# Reviewing a minibinder against a bacterial DUF427 protein

This site on a bacterial DUF427 domain-containing protein mixes aromatic side chains with charged residues and polar backbone groups. A binder has to cover the rings without leaving their polar neighbours cut off from both water and hydrogen-bond partners.

Target sequence: MWKYTGRERPSFAEEPGPGQESVWDYPRPPEVVACDSLVEVQLGAAMLVSTRQSQRVLETASPPTYYLPPDAVDWSLLVKTADRSFCEWKGAATYWALAYDSKKVPVAWSYEGPSERFASIDGFLSCYPGRIACFVDGERVQPQPGEFYGGWVTSTIAGPVKGGPGTGHW

Starting design, a 70-residue minibinder: QNEFEEDIFELAEMLIKLLEKGYISPEDFFKFISELMEIYNKYKNGESEKVIIPPSGGDFHIIFFPEENQ

In silico complex, binder last:
């Protein structure tokens, strides 16, 4: 079971400044929260996504992951890959690469038919900020540390965030 | 001994715990077990493609070894 659940910040947690939220206050089990920030995902001059109707998945120790409504996505820029993953909360993921990329390196994922707790993100797209340019209210999003994580690091969150060396147990 | 099989078993154990705690419904539990078995069978049959696990929900995650794009 989890050591950290958002009920009490650990002593190493950073104090959030004005307008910040602490990732250590996020719950376990994770929560899905609607977000009206402007989220943009860009491919040079092309716009993959622009929306104010995203959903944020919030989980203790992790930066939020932003899930973007499928009706806001330009699916002509994406192709499905053969990559798969499984999440105990959301089920099996579908992965997407840029249509022009011959190597089909995944830049985004989605869950079709997630558990009831996550039904509000059914078919929503989330992107790896380290692999494609993501913006929240005009701020360029930084990737969560760690090769496998897709959390969105912005100036509005206080860490430290999970993903670096020695943080696997967070 | 097989790291992939060990990871599948760990996810199944986590799903059982989530069911026992009431965090997932029996319907979602059986759906997720079926999805895990599909992934496992594709791997066993040599049909598995590259799989990337974004970790969420605690300390457990599965990392599937990718197949090179050709």

All structures and shifts in binding described here are computed, and none is confirmed by measurement.

At the start, the binder's two helices gather around target F86, E88 and W89. Its first strand lies near target A82, R84 and S85, and the loop leading to its second strand reaches target F148 and Y149. Each mutant is made from the incumbent, the best design so far. Residues belong to the binder unless labelled as the target's.

## 1. L18Q and S48Y

The mutant carrying L18Q and S48Y is predicted to bind more strongly than the starting design. In helix 1, L18 rests against target E88 and W89. Glutamine keeps the tryptophan contact and adds a hydrogen bond to the backbone of target E88, so an amide plausibly suits this partly polar spot. Loop residue S48 has no lasting contact, and tyrosine only grazes target A82 and R84. Neither change is isolated, and both are carried forward.

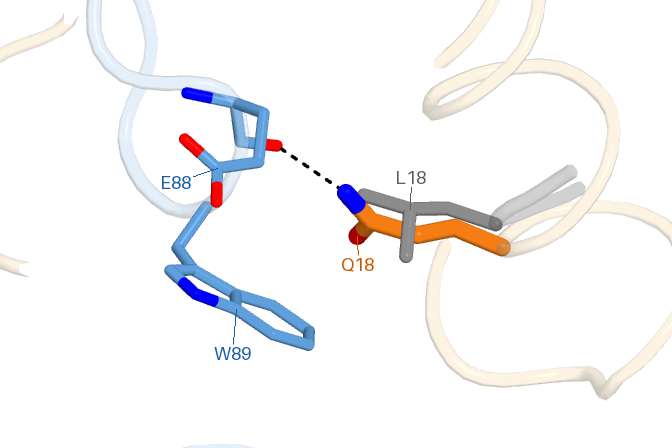
L18Q beside target E88 and W89, with the old side chain gray, the new one orange and target residues blue. Each close-up shows one of several predicted models, with close polar atoms joined by dashes; the text goes by what most predictions agree on, which may be fewer bonds.

## 2. I63K

Relative to the incumbent, I63K makes the predicted interaction much stronger. In strand 2, isoleucine lies against target F148, whereas lysine forms a salt bridge with target D83. The binder shifts: Q18 gains a hydrogen bond to the target E88 side chain, L11 also reaches that glutamate, and S56 meets target G168. D59 gives up a salt bridge with target K90. The benefit may come from both the new charge pair and the repositioning. I63K joins the incumbent.

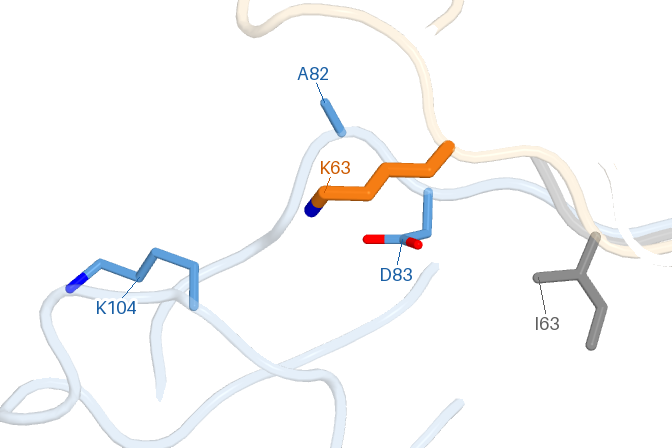
I63K with target A82, D83 and K104, the old binder overlaid on the new pose.

## 3. G57N

The prediction for G57N is that binding is sharply down. This loop glycine has no stable target contact. Asparagine reaches target W2, but the binder moves, separating L11 from target E88 and D59 from target F148. Glycine may allow a loop shape that a residue with a side chain adopts less easily. G57 stays.

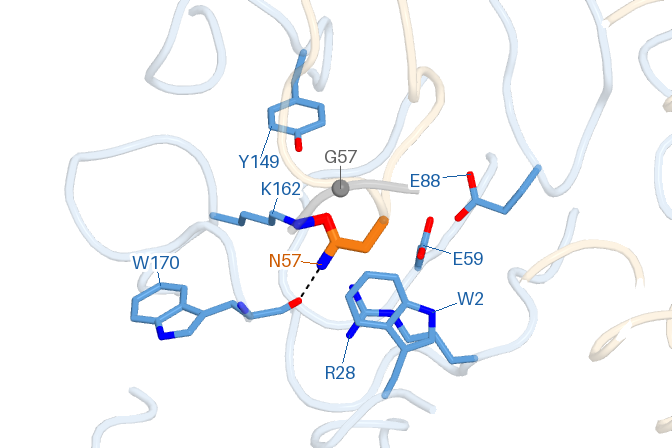
G57N with nearby target residues including W2, E88 and Y149, the old binder overlaid on the new pose.

## 4. L36T

The computed consequence of L36T is greatly weakened binding. Either side chain touches target F86 from helix 2, but with threonine the binder shifts and E35 loses its hydrogen bond to the target A92 backbone. The shorter, more polar threonine probably fits the ring less well, and leucine is kept.

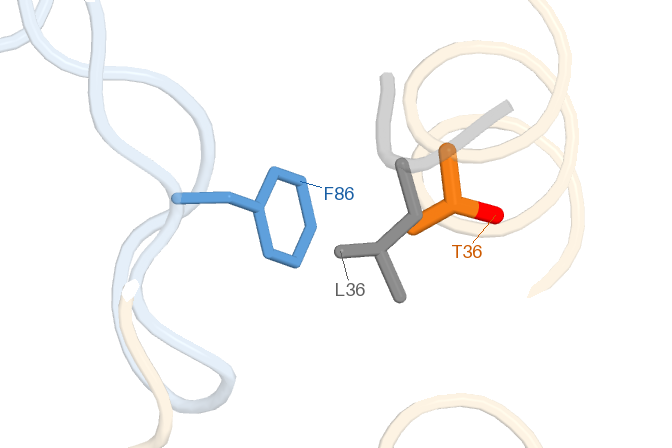
L36T beside target F86.

## 5. I39Y

Introduce I39Y and the model gives a steep decline in binding. I39, in helix 2, only brushes target R84, S85 and A92. Tyrosine settles against target R84, F86 and A92, while F32 loses target W89 and L11 loses target E88. The larger ring seems to gain local contact at the expense of packing elsewhere, and it is not retained.

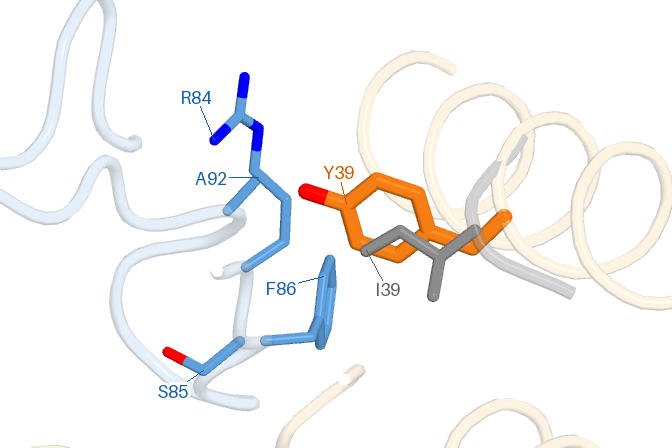
I39Y with target R84, S85, F86 and A92.

## 6. P55D and G57N

With P55D and G57N, the binder is expected to bind far more weakly than the incumbent. In the loop, position 55 loses its faint contact with target G168, and N57 merely skims target G168 and H169. The binder moves, and K21 leaves target M1. G57N is already unfavorable alone, so the aspartate's share is unknown. Both changes are dropped.

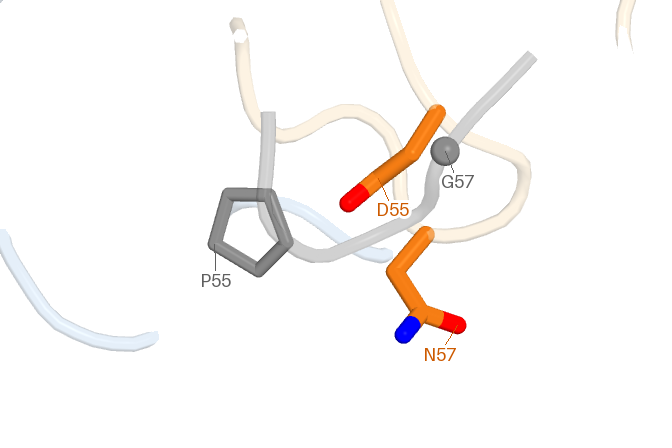
G57N and P55D, the old binder overlaid on the new pose, with no target residue near enough to draw.

## 7. I24M and D59G

Against the incumbent, I24M with D59G leaves the predicted interaction about the same. Loop position 24 has no steady contact before or after. D59, also in a loop, lies against target F148, while glycine only grazes target F86 and F148. S56 picks up target W2, and Y23 loses target W89. Q18 loses its bond to the target E88 side chain, which suggests that this loss alone need not be costly. The incumbent stands.

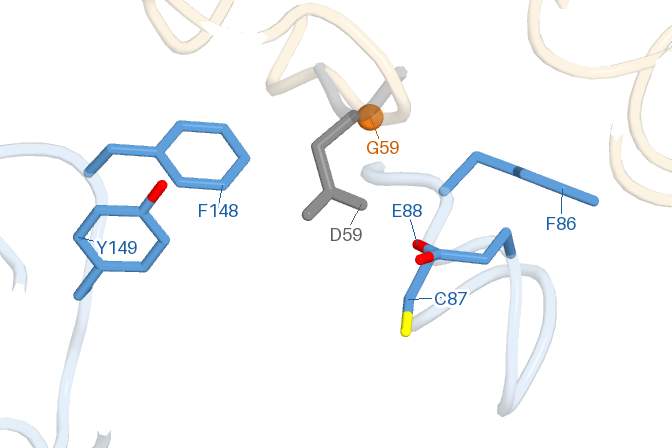
D59G with target F86, C87, E88, F148 and Y149.

## 8. K31M

For K31M, modelled binding is far down. From helix 2, lysine donates a hydrogen bond to the backbone of target G113. Methionine has similar reach but no donor, and makes only glancing contact with target G113, P114 and S115. The binder shifts, and its loop loses contacts at target G168 and F148. K31 probably helps position the helix, and it stays.

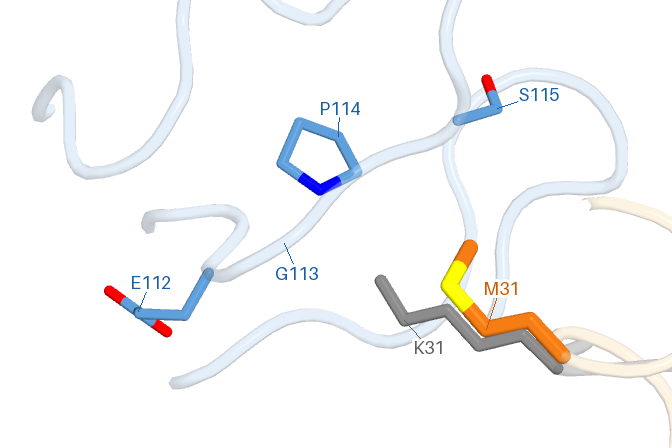
K31M with target E112, G113, P114 and S115.

## 9. P54M

The predicted result of P54M is much weaker binding. The loop proline sits against both target F148 and Y149, while methionine keeps only the phenylalanine. The pose changes, and S56 parts from target G168. Proline's ring may both stiffen the loop and offer a compact surface to the aromatic pair. P54 remains.

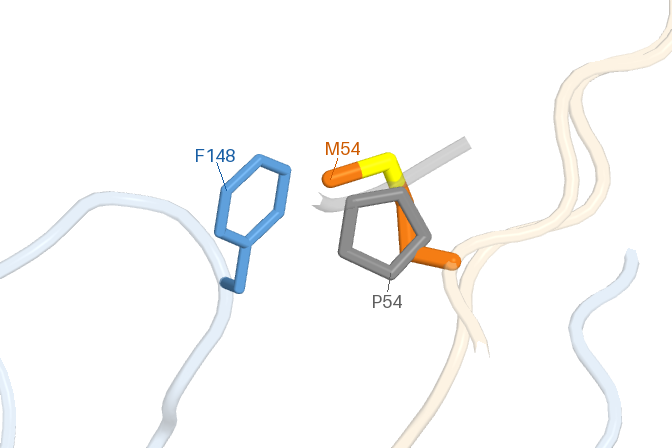
P54M beside target F148, the old binder overlaid on the new pose.

## 10. L36F

Introducing L36F brings a large decline in computed binding. Phenylalanine still meets target F86 from helix 2, but the binder moves, taking L15 off that ring and K21 off target M1. Since the smaller threonine also fares badly, the position appears to depend on leucine's size and shape. The change is discarded.

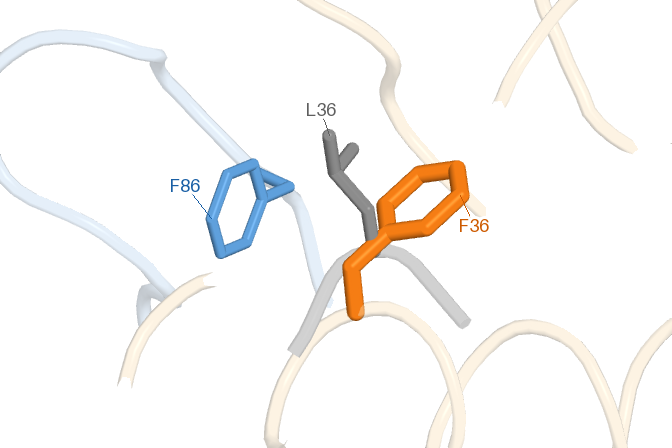
L36F beside target F86.

## 11. P55R

The P55R mutant is predicted to bind far more weakly than the incumbent. This loop proline hardly touches target G168, and arginine finds no steady partner. Farther away, L15 loses its contact with target E88. The local contacts do not explain so large an effect, though proline may be holding the loop in shape. P55 is kept.

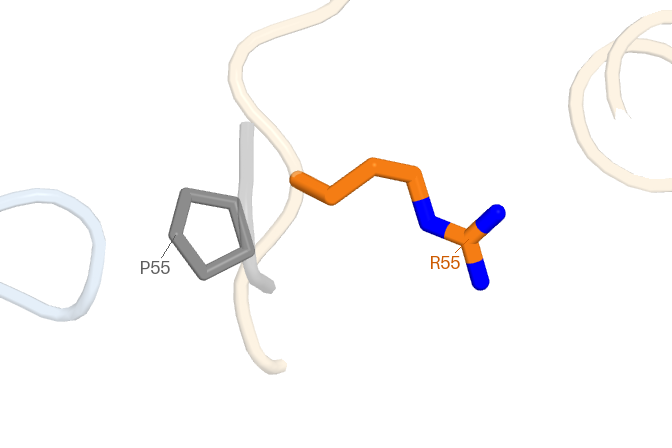
P55R, the old binder overlaid on the new pose, with no target residue near enough to draw.

## 12. I24M and I39Y

Compared with the incumbent, I24M with I39Y makes the modelled interaction much weaker. Loop residue M24 now brushes target E88, and Y39 in helix 2 presses on target R84 and A92. The binder shifts, F32 again loses target W89, and K63 approaches the like charge of target R131. The result resembles that of I39Y alone and says little about methionine. Neither change is adopted.

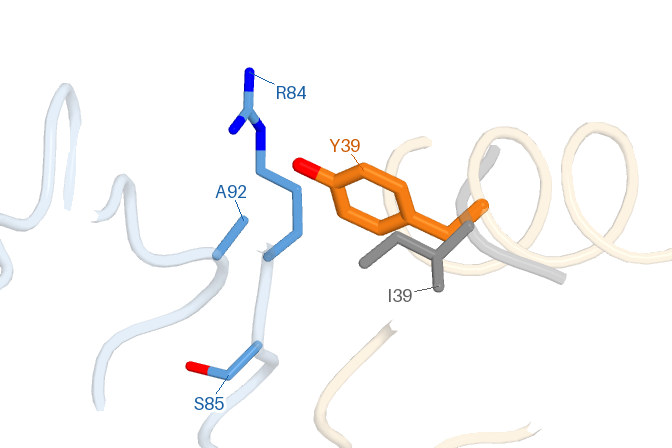
I39Y with target R84, S85 and A92.

## 13. L11Y and S56G

The call for L11Y with S56G is that predicted binding is steeply down. In helix 1, L11 touches target F86 and E88, while tyrosine holds neither. In the loop, glycine removes the S56 hydrogen bond to target Y149 and leaves only light contact with target W2, G168 and H169. Either loss could matter, and both changes are set aside.

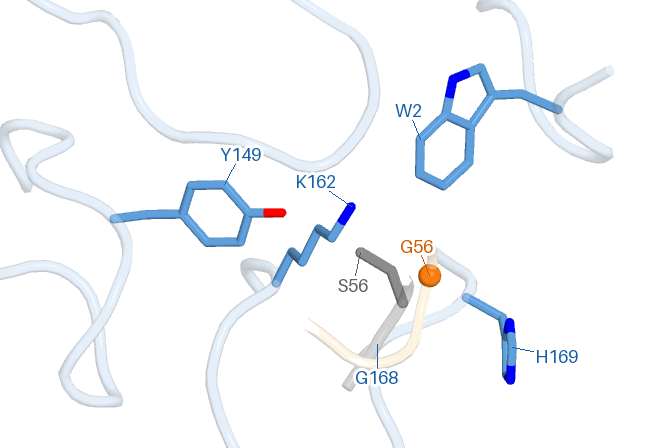
S56G with target W2, Y149, K162, G168 and H169.

## 14. F60Y

The expected consequence of F60Y is severely weakened binding. In strand 2, F60 lies against target S85 and F86 and pairs with the latter's backbone. Tyrosine loses that hydrogen bond and only skims target F86, C87 and E88, while I62 loses its packing against target R84. The added hydroxyl may be hard to accommodate without disturbing the strand. F60 stays.

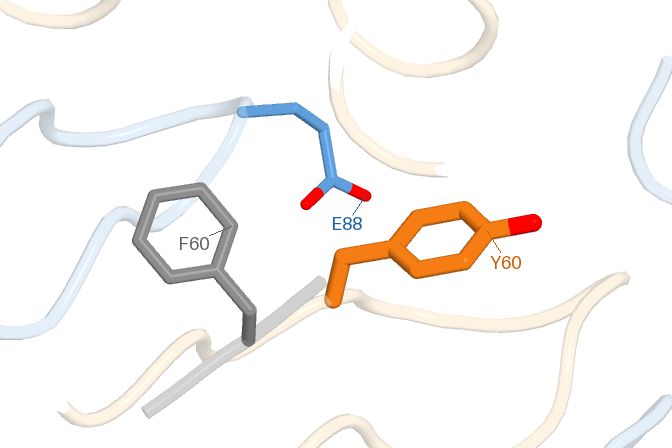
F60Y beside target E88, the old binder overlaid on the new pose.

## 15. H61E and K63F

Combine H61E with K63F and predicted binding declines greatly. In the incumbent's strand 2, H61 hydrogen-bonds to target D83 and K63 forms a salt bridge with it. Both replacements leave that aspartate, E61 for target F86 and C87, and F63 for target S85 and F148. I62 now pairs with the target F86 backbone, suggesting that the strand slips once the aspartate's partners are gone. The individual effects are unresolved, and neither change is kept.

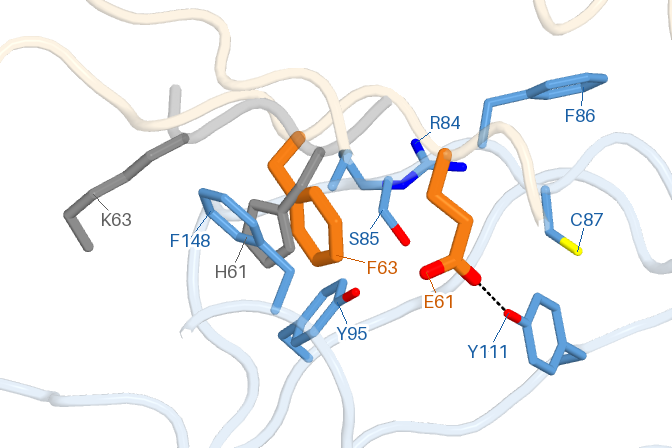
H61E and K63F with target residues including S85, F86, C87 and F148, the old binder overlaid on the new pose.

## 16. L36K

With L36K, the binder is computed to bind far more weakly than the incumbent. Leucine rests on target F86 from helix 2, but the mutant cannot be placed reliably, so its contacts are unknown. A plausible cost is burying a charge where a nonpolar side chain fits. L36 is retained.

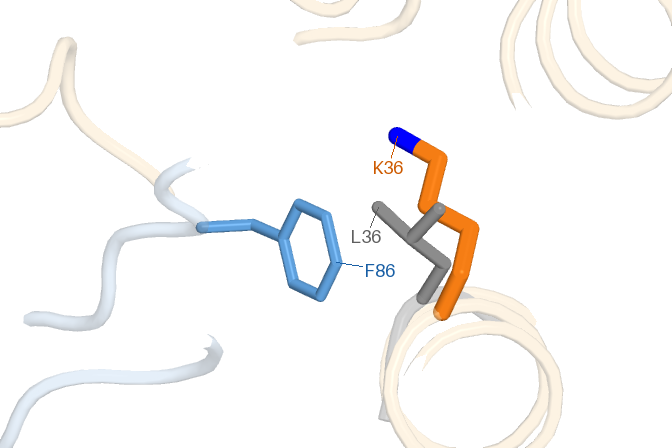
L36K with target F86.

## 17. I39Y and N69S

Relative to the incumbent, I39Y with N69S makes the predicted interaction far weaker. Y39 in helix 2 contacts target R84, F86 and A92 and even hydrogen-bonds to the arginine. However, the binder shifts, and E35 loses both its packing and its hydrogen bond at target A92. Position 69, in the tail, has no lasting contact in either form. The result is consistent with tyrosine being too bulky, and the incumbent is unchanged.

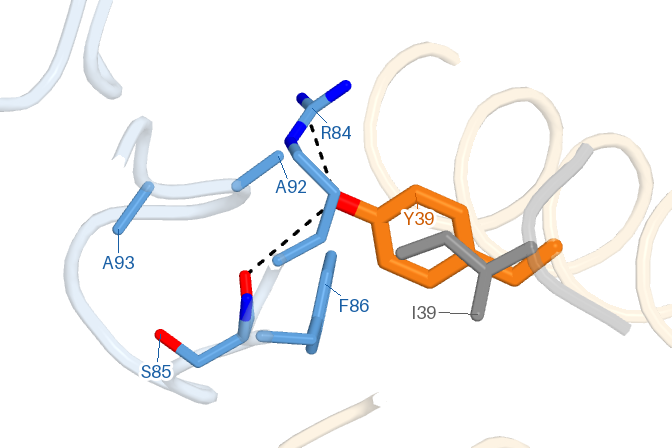
I39Y with target R84, S85, F86, A92 and A93.

## 18. L11Y and K63F

For L11Y with K63F, computed binding is sharply down. In helix 1, Y11 keeps target F86 but loses target E88. In strand 2, F63 cannot form the salt bridge and scarcely reaches target D83 and R84. Losing the charge pair probably contributes, given the I63K result, but neither change is tested alone. Both are dropped.

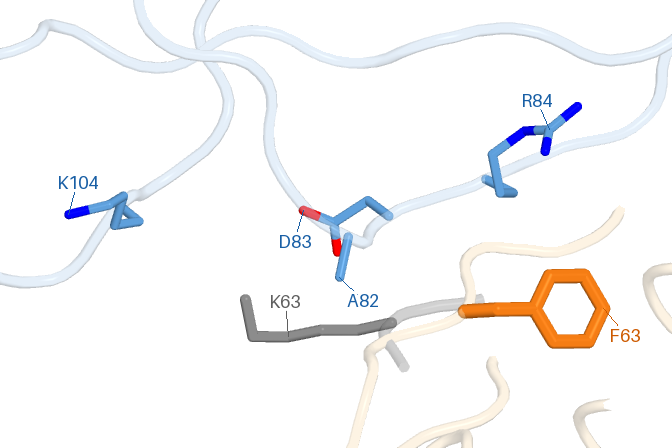
K63F with target A82, D83, R84 and K104.

## 19. Q18I and F64G

The modelled outcome of Q18I with F64G is greatly weakened binding. The mutant's placement is too uncertain to assign contacts. In helix 1, isoleucine cannot make the Q18 hydrogen bonds to target E88. In strand 2, glycine removes a ring that lies on target A82 and R84, and may loosen the backbone pairing with target A82. Either change could be responsible, and neither is carried forward.

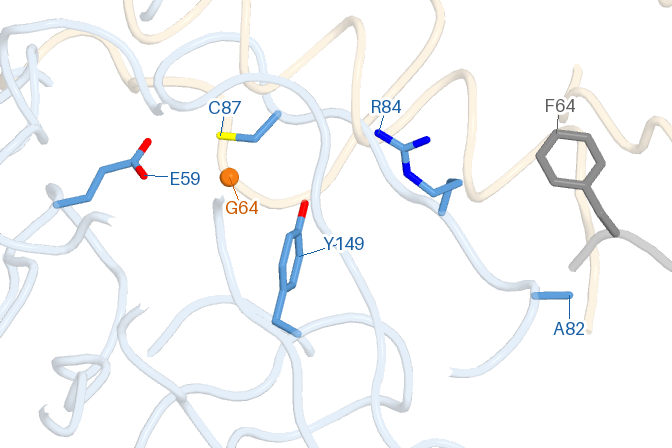
F64G with target residues including A82 and R84, the mutant overlaid on the earlier design's pose.

## The resulting design and what the target wants

The best design overall is mutant 2, which carries L18Q, S48Y and I63K. It is predicted to bind far more strongly than the start, and its interface is modelled with confidence.

Final sequence: QNEFEEDIFELAEMLIKQLEKGYISPEDFFKFISELMEIYNKYKNGEYEKVIIPPSGGDFHIKFFPEENQ

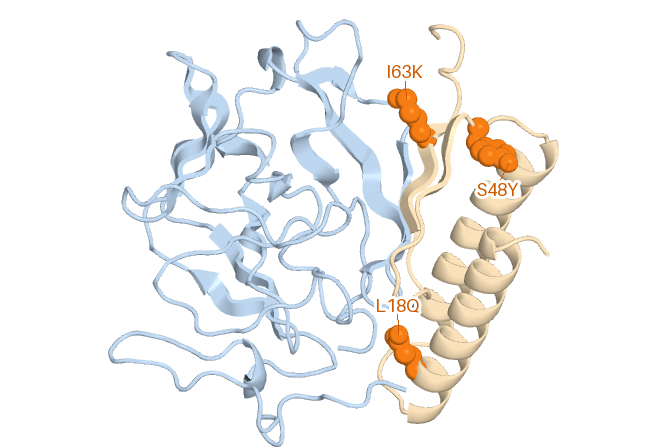
The whole final complex, with the target pale blue, the binder pale orange and side chains that differ from the start as orange spheres.

The predictions favor a binder strand that pairs with the target's own, with the backbones of F60, I62 and F64 bonded to target F86, R84 and A82 respectively. Along it, they favor phenylalanine over tyrosine at 60 and a positive side chain at 63, which joins H61 in engaging target D83. I63K is the only improvement traced to a single change.

Around target F86, the preferred design has a closely fitted nonpolar cluster of L11, L15, F32 and L36, with leucine beating every alternative tried at 36. Hydrogen bonds border this cluster, from Q18 to target E88, K31 to target G113 and E35 to target A92, although only K31 is tested alone. Near target F148 and Y149, the predictions favor keeping P54, P55 and G57, probably in part for the loop shape they support.

They argue against tyrosine at 39, a smaller, larger or charged residue at 36, and removing the lysine at 31 or 63. Tyrosine at 11 is also suspect, though it appears only alongside other changes. A new local contact deserves caution here, because it often comes with lost contacts elsewhere and weaker predicted binding.